Engineer: What surface does the binder cover? The target is a DUF2141 domain-containing protein from Bacteroidales.

Target sequence: MRKRLLTLTVVFLSTLPYLYSASIHVTITNVKEPKGEVIIYLFKGSEGFMDPDSAHGIVKIEASDYEKGHTFCDLETGEYVVILHHDKDRNGKMKSILGVPREGFGFSRNYRPKTRAPKFNEVKFAVEGDTTIEIKMIYF

Starting minibinder, 68 residues: QNYGPFFNIFMGEEYQKAKTKKEKLEFLEKRLKFVKKILKKSEDPDNKEFFEAQIKMLEKEIEKLKKQ

The two are predicted to dock like this:
Amino acid sequence: MRKRLLTLTVVFLSTLPYLYSASIHVTITNVKEPKGEVIIYLFKGSEGFMDPDSAHGIVKIEASDYEKGHTFCDLETGEYVVILHHDKDRNGKMKSILGVPREGFGFSRNYRPKTRAPKFNEVKFAVEGDTTIEIKMIYF
Amino acid sequence: QNYGPFFNIFMGEEYQKAKTKKEKLEFLEKRLKFVKKILKKSEDPDNKEFFEAQIKMLEKEIEKLKKQ
């Protein structure tokens, strides 16, 4: 009885810090003509994925500073997605011609779209502690 | 659904606003011409793969729509 109680207590206490101690450091590469901003969208879980109004976090950095990347702190454990947008004209919208993006973008796991927008499972990654990801900017 | 800046990659608002078969075909044919032009200029193999897949999809959609 004493060992079973101690085991349950240790497991409970050891999981509390994981709820809010995770972090994601995003390393950004291949930024071309680094004018304007890089917008970094963080999504937690599949609900509202890719909808900016449902983002867990949104950060704008100067495109000229992209090599610094960004760290999201104080995260719960779970599944996350990071999406990049190189917003050269600072209007918050993807410049496109006939539906073809004309500004840089990127997805976690360095997913490259083929014929459609990504599904959550194609871009998600697990976060349990301090995680570093690298995302290469794509220009069409 | 809310279109963010990166959710409008493939067909976009212009195609969804097209109401007639003729308008849809005009958009698809314009996009097909544009994608073929970008493919010719592309040097990145991964970008070429994307544009080749887009061309195949657009050709299918155009043929499907012509048969309706």
């Amino acid at each position: 009885m004493r060992k079973r109680l101690l085991t349950l207590t240790v497991v409970f206490l050891s999981t509390l810090p994981y709820l809010y101690s995770a972090s994601i450091h995003v390393t950004i590469t291949n930024v071309k003509e680094p004018k304007g901003e890089v917008i970094i969208y963080l999504f937690k879980g599949s609900e509202g994925f890719m909808d900016p109004d449902s983002a867990h976090g949104i950060v704008k950095i100067e495109a000229s500073d992209y090599e610094k990347g960004h760290t999201f702190c104080d995260l719960e454990t779970g599944e996350y997605v990071v999406i990049l947008h190189h917003d050269k004209d600072r209007n918050g919208k993807m410049k496109s011609i006939l539906g073809v993006p004309r500004e840089g973008f990127g997805f976690s796991r360095n997913y490259r779209p083929k014929t459609r927008a990504p599904k959550f499972n194609e871009v998600k990654f697990a976060v349990e502690g301090d995680t570093t990801i690298e995302i290469k900017m794509i220009y069409f | 659904q809310n279109y963010g800046p990166f959710f409008n990659i493939f067909m976009g608002e212009e195609y969804q606003k097209a109401k007639t078969k003729k308008e849809k075909l005009e958009f698809l044919e314009k996009r097909l011409k544009f994608v073929k032009k970008i493919l010719k200029k592309s040097e990145d193999p991964d970008n070429k793969e994307f544009f080749e897949a887009q061309i195949k999809m657009l050709e299918k959609e155009i043929e499907k729509l012509k048969k309706q």

Analyst: Mostly loops, including the target's hydrophobic stretch from I97 to P101 and its basic stretch from R112 to R116, along with strand residues such as Y41 and I83. The binder meets them with its N-terminal loop and its second and third helices. All structures and outcomes here are computed predictions, untested by experiment.

Engineer: Binder loop residue N2 hydrogen-bonds to target D53. Is it correct that N2R is predicted to outperform our baseline, the starting design?

Analyst: No, performance is on par, so the baseline stays. Arginine finds no steady partner, suggesting that the hydrogen bond is dispensable.

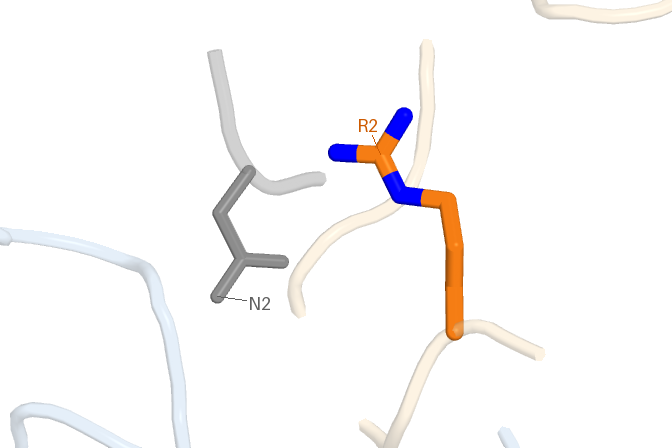
N2R with the old binder overlaid on the new pose and no target residue near enough to draw; close-ups show old side chains gray, new ones orange and target residues blue. In every panel, a dashed line is a polar contact in that particular model; only those that persist from model to model count as bonds in the text.

Engineer: Binder loop residue I9 rests on target P101, while E14 in helix 1 grazes target L98. Is I9L with E14L predicted to bind more strongly?

Analyst: No, it appears comparable and is not kept. Binder L9 still meets P101, plausibly a like-for-like replacement, and L14 has no lasting contact. Binder D46 loses its salt bridge to target R112.

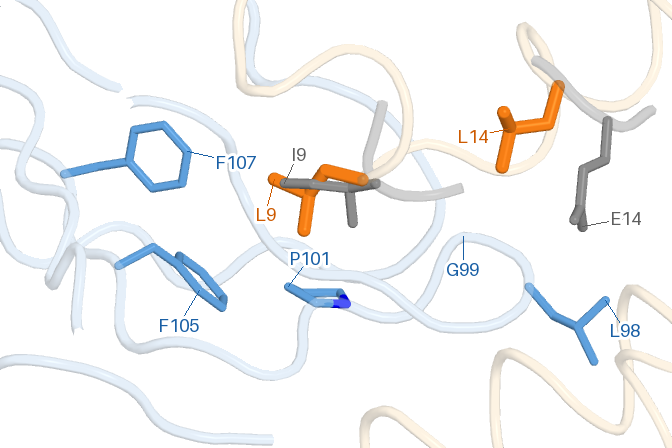
I9L and E14L with target L98, P101 and F105.

Engineer: Binder loop residue P5 lies against target H85. How should P5E rank?

Analyst: Level with the baseline in predicted binding, so proline stays. Glutamate only brushes target M94. Elsewhere, binder M57 gains target T115, perhaps offsetting contacts lost at target R112 and F140.

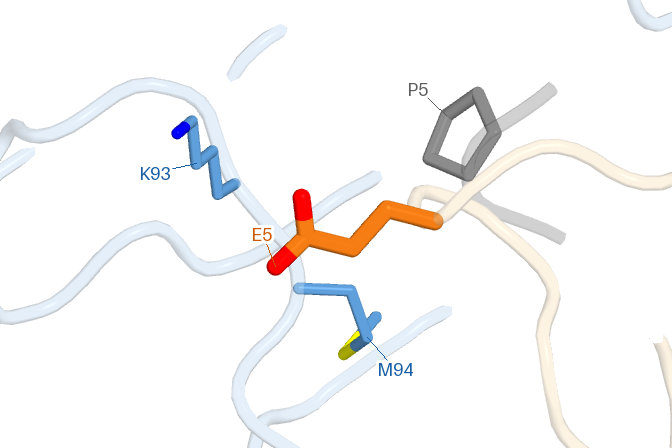
P5E, with the old binder overlaid, near target K93 and M94.

Engineer: Binder loop residue D44 grazes target R112, and E49 in helix 3 forms a salt bridge with target K114. Which is predicted to bind more tightly, D44E with E49R or the baseline?

Analyst: Neither; they look equivalent, and the baseline stands. Neither new side chain holds a contact, so that salt bridge seems to contribute little.

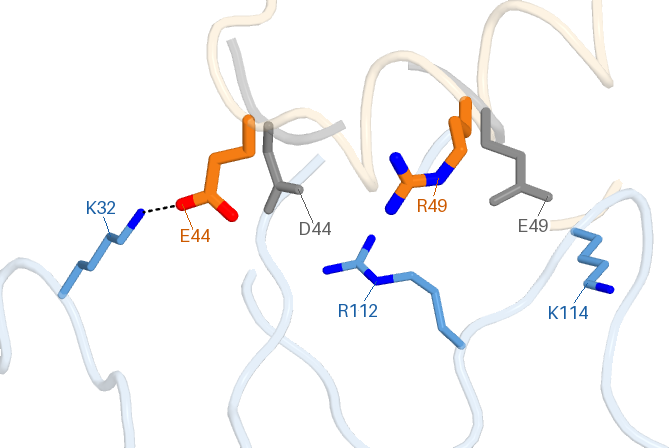
D44E and E49R with target K32, R112 and K114.

Engineer: Binder loop residue M11 has no steady target contact. Is it correct to expect M11P to outperform the baseline?

Analyst: Correct; it is predicted to bind better and becomes the baseline. Proline only skims target L98 and G99, but binder R31 now packs against L98, and binder Q54 and M57 engage target T115. A hydrogen bond to target G99 and the salt bridge to target R112 disappear. Proline restricts the backbone, which may steady the loop in its bound shape.

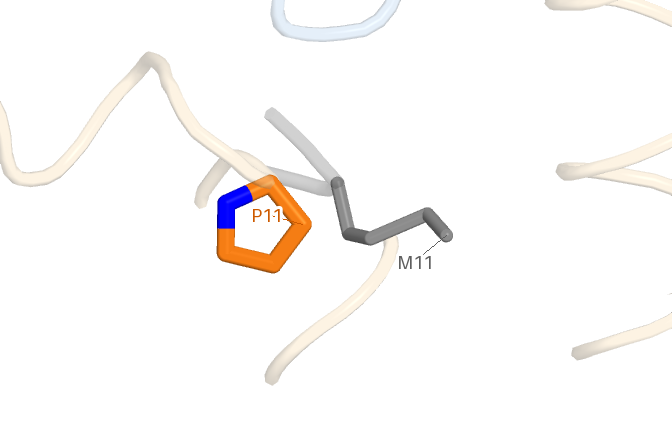
M11P, with no target residue near enough to draw.

Engineer: Binder loop residue F10 nestles among target P101, P113, R116 and A117, with a backbone hydrogen bond to G99. Is F10L predicted to bind more strongly?

Analyst: No, it appears weaker and is dropped. Leucine holds none of those contacts, and binder I9 loses target P101. The larger ring probably bridges the two target loops as leucine cannot.

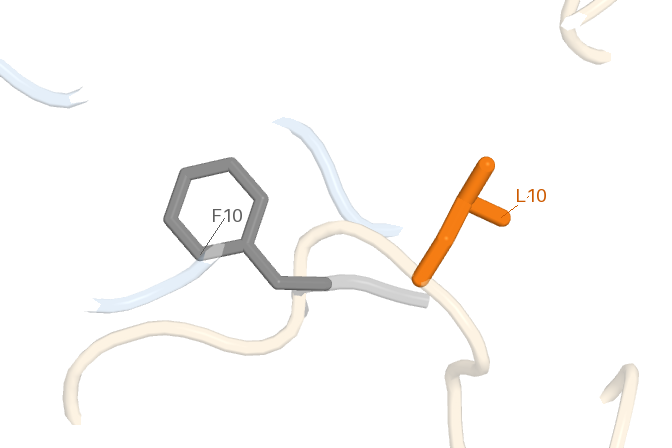
F10L, with the old binder overlaid and no target residue near enough to draw.

Engineer: In binder helix 2, F27 leans on target L98. Where should F27M rank?

Analyst: Below the baseline in predicted binding, so it is discarded. Methionine makes no stable contact, and binder F10 loses target A117. A flexible chain may cover L98 less reliably than a flat ring.

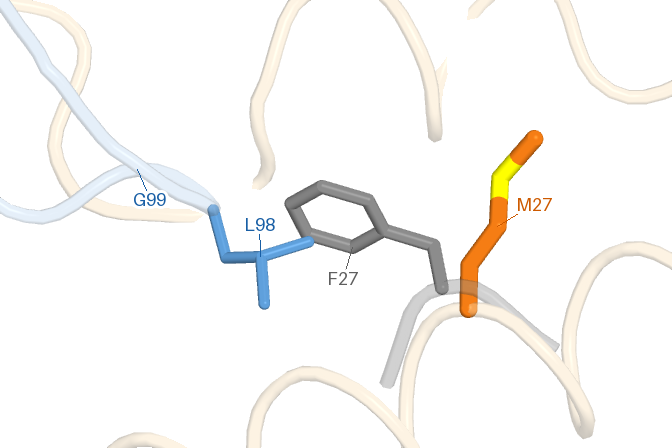
F27M with target L98 and G99.

Engineer: Binder loop residue N8 hydrogen-bonds through its backbone to target S96, and F10 spans the two target loops. Which is predicted to bind more tightly, N8S with F10L or the baseline?

Analyst: The baseline, which stays. Serine just grazes target S96 and G99, and leucine retains only target R116. F10L alone already fares worse, so serine's share is unclear.

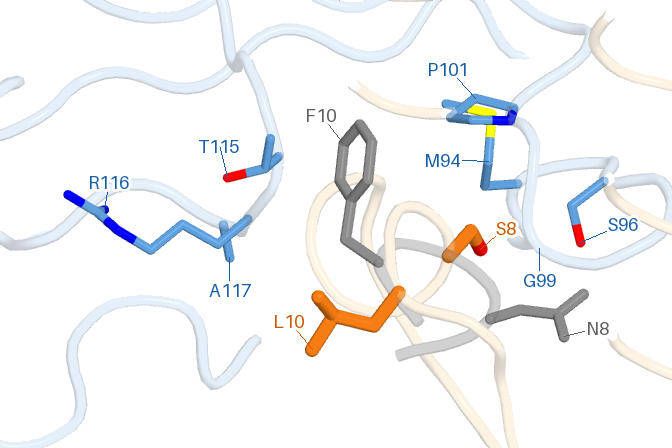
N8S and F10L with target S96, G99, P101 and R116.

Engineer: Binder loop residue F7 has no steady partner, while F27 covers target L98. Is it correct that F7N with F27Y is predicted to outperform the baseline?

Analyst: Correct, and both substitutions carry forward. Tyrosine keeps the L98 contact, and asparagine has no steady partner either. Binder P5 and N8 gain hydrogen bonds to the backbone of target M94. The loop may be better seated, but neither substitution can be credited alone.

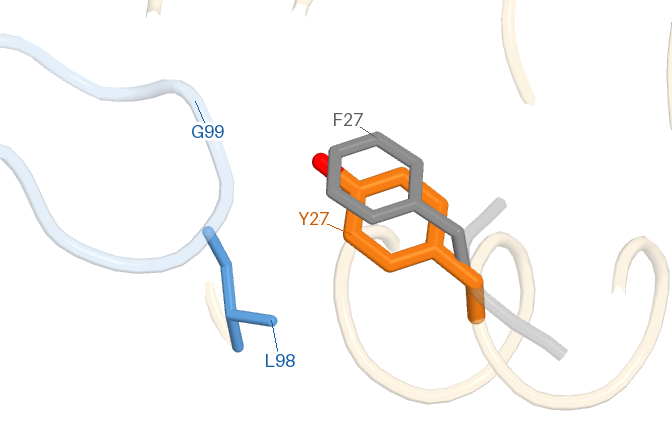
F27Y with target L98 and G99.

Engineer: In binder helix 2, K30 touches target L98, and F34 covers target I97, L98 and V100. How should K30V with F34L rank?

Analyst: Below the baseline in the predictions, so neither is kept. Valine scarcely reaches L98 and leucine loses V100, although binder F51 picks it up. Shortening both side chains probably leaves this hydrophobic stretch less well covered.

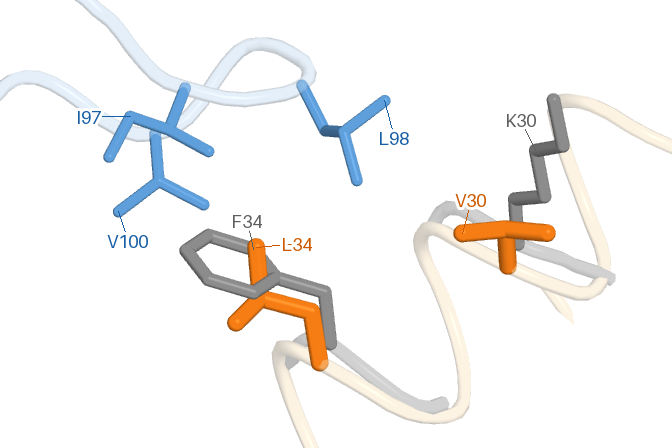
K30V and F34L with target I97, L98 and V100.

Engineer: Binder I38 in helix 2 contacts target V100, and F50 in helix 3 contacts target P113, K114 and F140. Is I38L with F50Y predicted to bind more strongly?

Analyst: Yes, it appears stronger and becomes the baseline. Both new residues keep the same partners, so the contacts do not explain the gain or show which substitution supplies it.

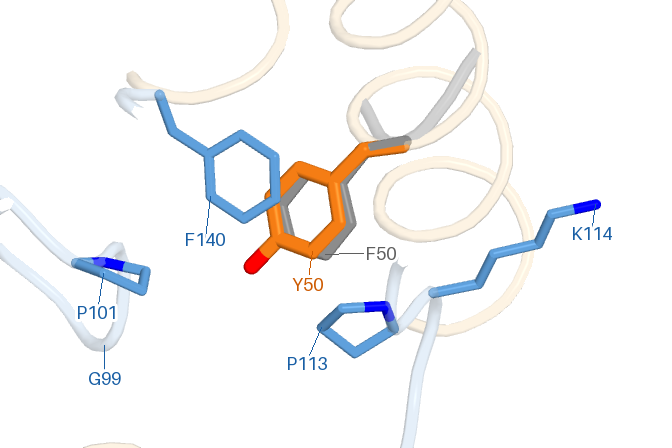
F50Y with target P113, K114 and F140.

Engineer: In the binder loop, G4 brushes target M50 and P52, while N8 hydrogen-bonds to target M94 and S96. Which is expected to bind more tightly, G4S with N8V or the baseline?

Analyst: The baseline, so it remains. Serine has no lasting contact, and valine replaces the hydrogen bonds with packing. Binder Q1 and N2 also release target F49 and D51. Losing these polar links, or glycine's backbone freedom, may unsettle the loop.

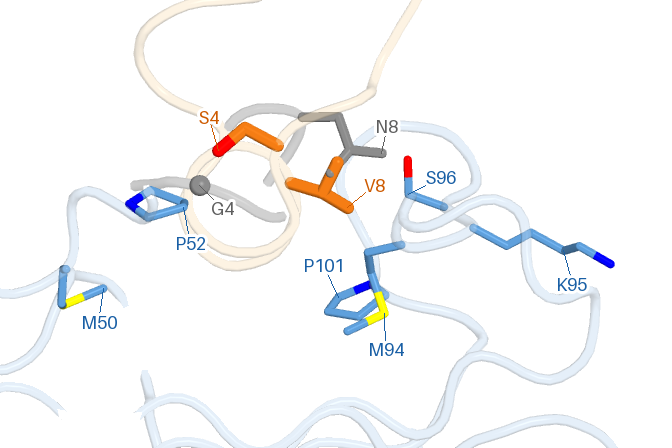
G4S and N8V with target M50, P52, M94 and S96.

Engineer: Binder F34 sits against target I97, L98 and V100. Is it correct to expect F34L alone to outperform the baseline?

Analyst: No, predicted performance is on par, and F34 stays. Leucine keeps those partners, though binder L38 loses V100. The ring seems optional. That casts suspicion on K30V in the earlier pair, although the baseline has since changed.

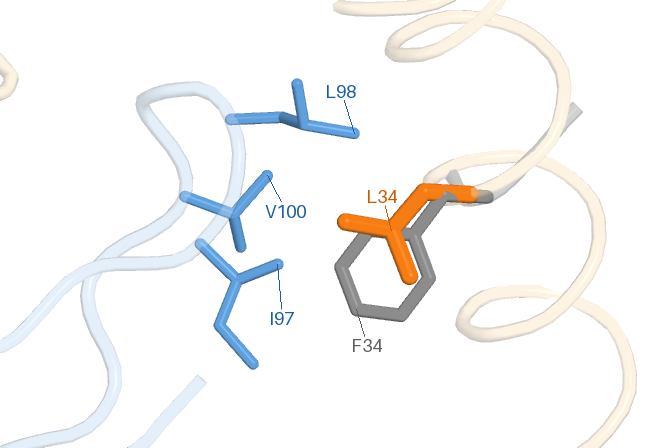
F34L with target I97, L98 and V100.

Engineer: Binder P5 rests on target Y41 and shares a backbone hydrogen bond with target M94, while F34 covers the hydrophobic stretch. Is P5Q with F34L predicted to bind more strongly?

Analyst: No, this candidate appears weaker and is dropped. Leucine keeps its partners. Glutamine hydrogen-bonds to Y41, but the M94 bond goes, as do the links from binder Q1 and N2 to target F49 and D51. Since F34L alone is neutral, P5Q is the likelier cause, perhaps by loosening the loop.

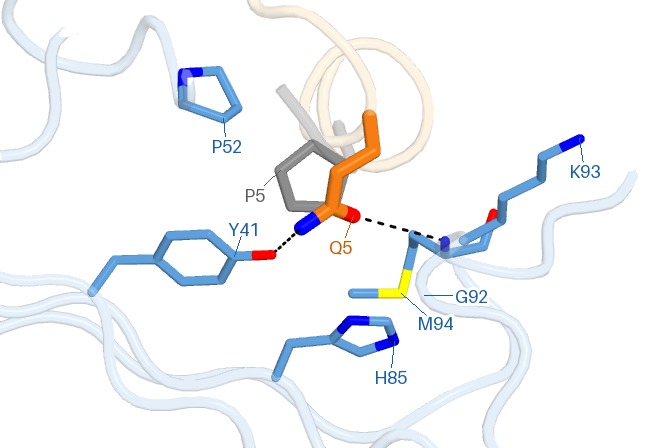
P5Q with target Y41, H85 and M94.

Engineer: Binder I9 contacts target M94 and P101, and M57 in helix 3 contacts target T115. Where should I9L with M57E rank?

Analyst: Below the baseline in predicted binding, so both are set aside. Leucine keeps P101 but loses M94, glutamate still meets T115, and binder F6 loses target F105. Altered loop packing or a poorly placed charge could be responsible; this candidate cannot separate them.

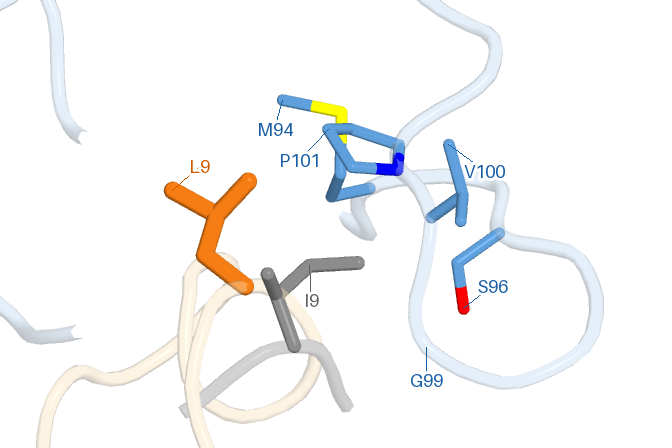
I9L with target M94, V100 and P101.

Engineer: Binder P5 and N8 both hydrogen-bond to the backbone of target M94, and touch target Y41 and S96 respectively. Which is predicted to bind more tightly, P5Q with N8V or the baseline?

Analyst: The baseline, which is retained. Glutamine bonds to Y41 and valine lies against M94 and S96, but the bonds to M94 vanish, along with those to target F49 and D51. The added packing apparently cannot make up for them.

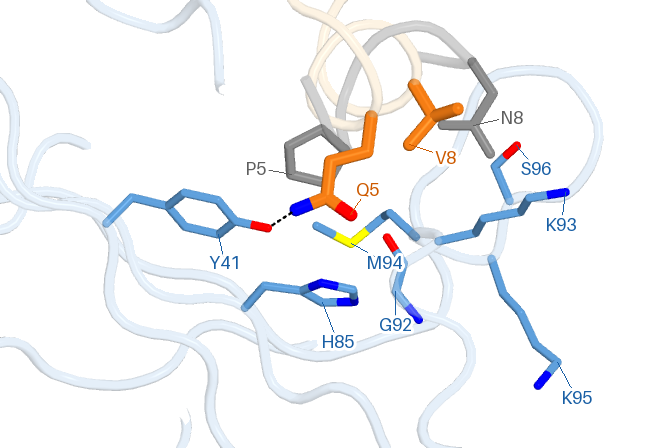
P5Q and N8V with target Y41, M94 and S96.

Engineer: Binder G4 skims target M50 and P52, and P5 holds target Y41 and M94. Is it correct that G4S with P5Q is predicted to outperform the baseline?

Analyst: No, it is predicted to underperform and is not adopted. Serine has no steady partner, while glutamine bonds to target Y41 and H85 but loses M94. The bonds to target F49 and D51 go again. Glycine followed by proline may set a loop shape that matters more than new side-chain bonds.

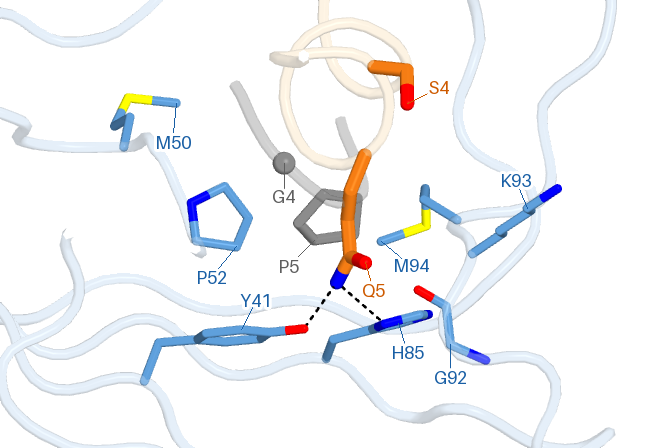
G4S and P5Q with target Y41, M50, H85 and M94.

Engineer: In binder helix 3, D46 lies against target R112, and N47 hydrogen-bonds to target R112 and the Y139 backbone while touching F140. How should D46Q with N47L rank?

Analyst: Below the baseline in predicted binding, so neither is kept. Glutamine still meets R112 and leucine meets F140, but leucine's side chain cannot form asparagine's hydrogen bonds, which probably explains the decline.

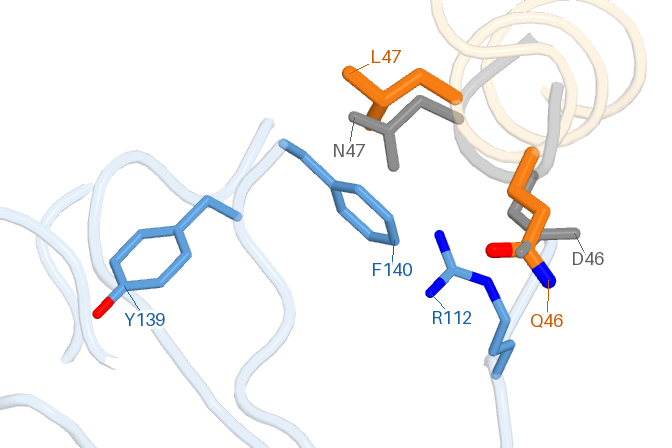
D46Q and N47L with target R112, Y139 and F140.

Engineer: Which design is best overall?

Analyst: The one carrying F7N, M11P, F27Y, I38L and F50Y. It is predicted to bind far better than the start, with a confidently modelled interface.

Final sequence: QNYGPFNNIFPGEEYQKAKTKKEKLEYLEKRLKFVKKLLKKSEDPDNKEYFEAQIKMLEKEIEKLKKQ

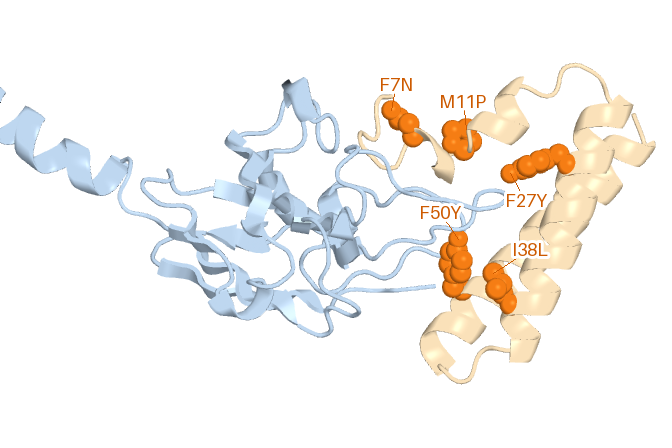
The final complex, with the target pale blue, the binder pale orange and side chains that differ from the start as orange spheres.

Engineer: What does this target want from a binder?

Analyst: The predictions favor a well-shaped N-terminal loop, with proline at binder position 11 and G4, P5 and N8 preserved, the latter two hydrogen-bonding to the backbone of target M94. They favor a ring at binder position 10 against target P113, R116 and A117. Binder F6 covers target M50, I83, M94, F105 and F107, though no candidate varies it.

In helix 2, they favor an aromatic residue at binder position 27 against target L98, with the long K30 and R31 side chains alongside and hydrophobic residues at 34 and 38. Phenylalanine or leucine serves at 34. In helix 3, the favored design has Y50 against target P113, K114 and F140, and polar N47 bonding to target R112 and Y139.

The predictions disfavor replacing the rings at binder positions 10 and 27 with leucine and methionine, respectively. Paired substitutions also argue, less directly, against giving up the hydrogen bonds at 5, 8 and 47, shortening K30, or combining I9L with M57E. The salt bridges to the target's basic loop appear to matter less than loop shape and close packing.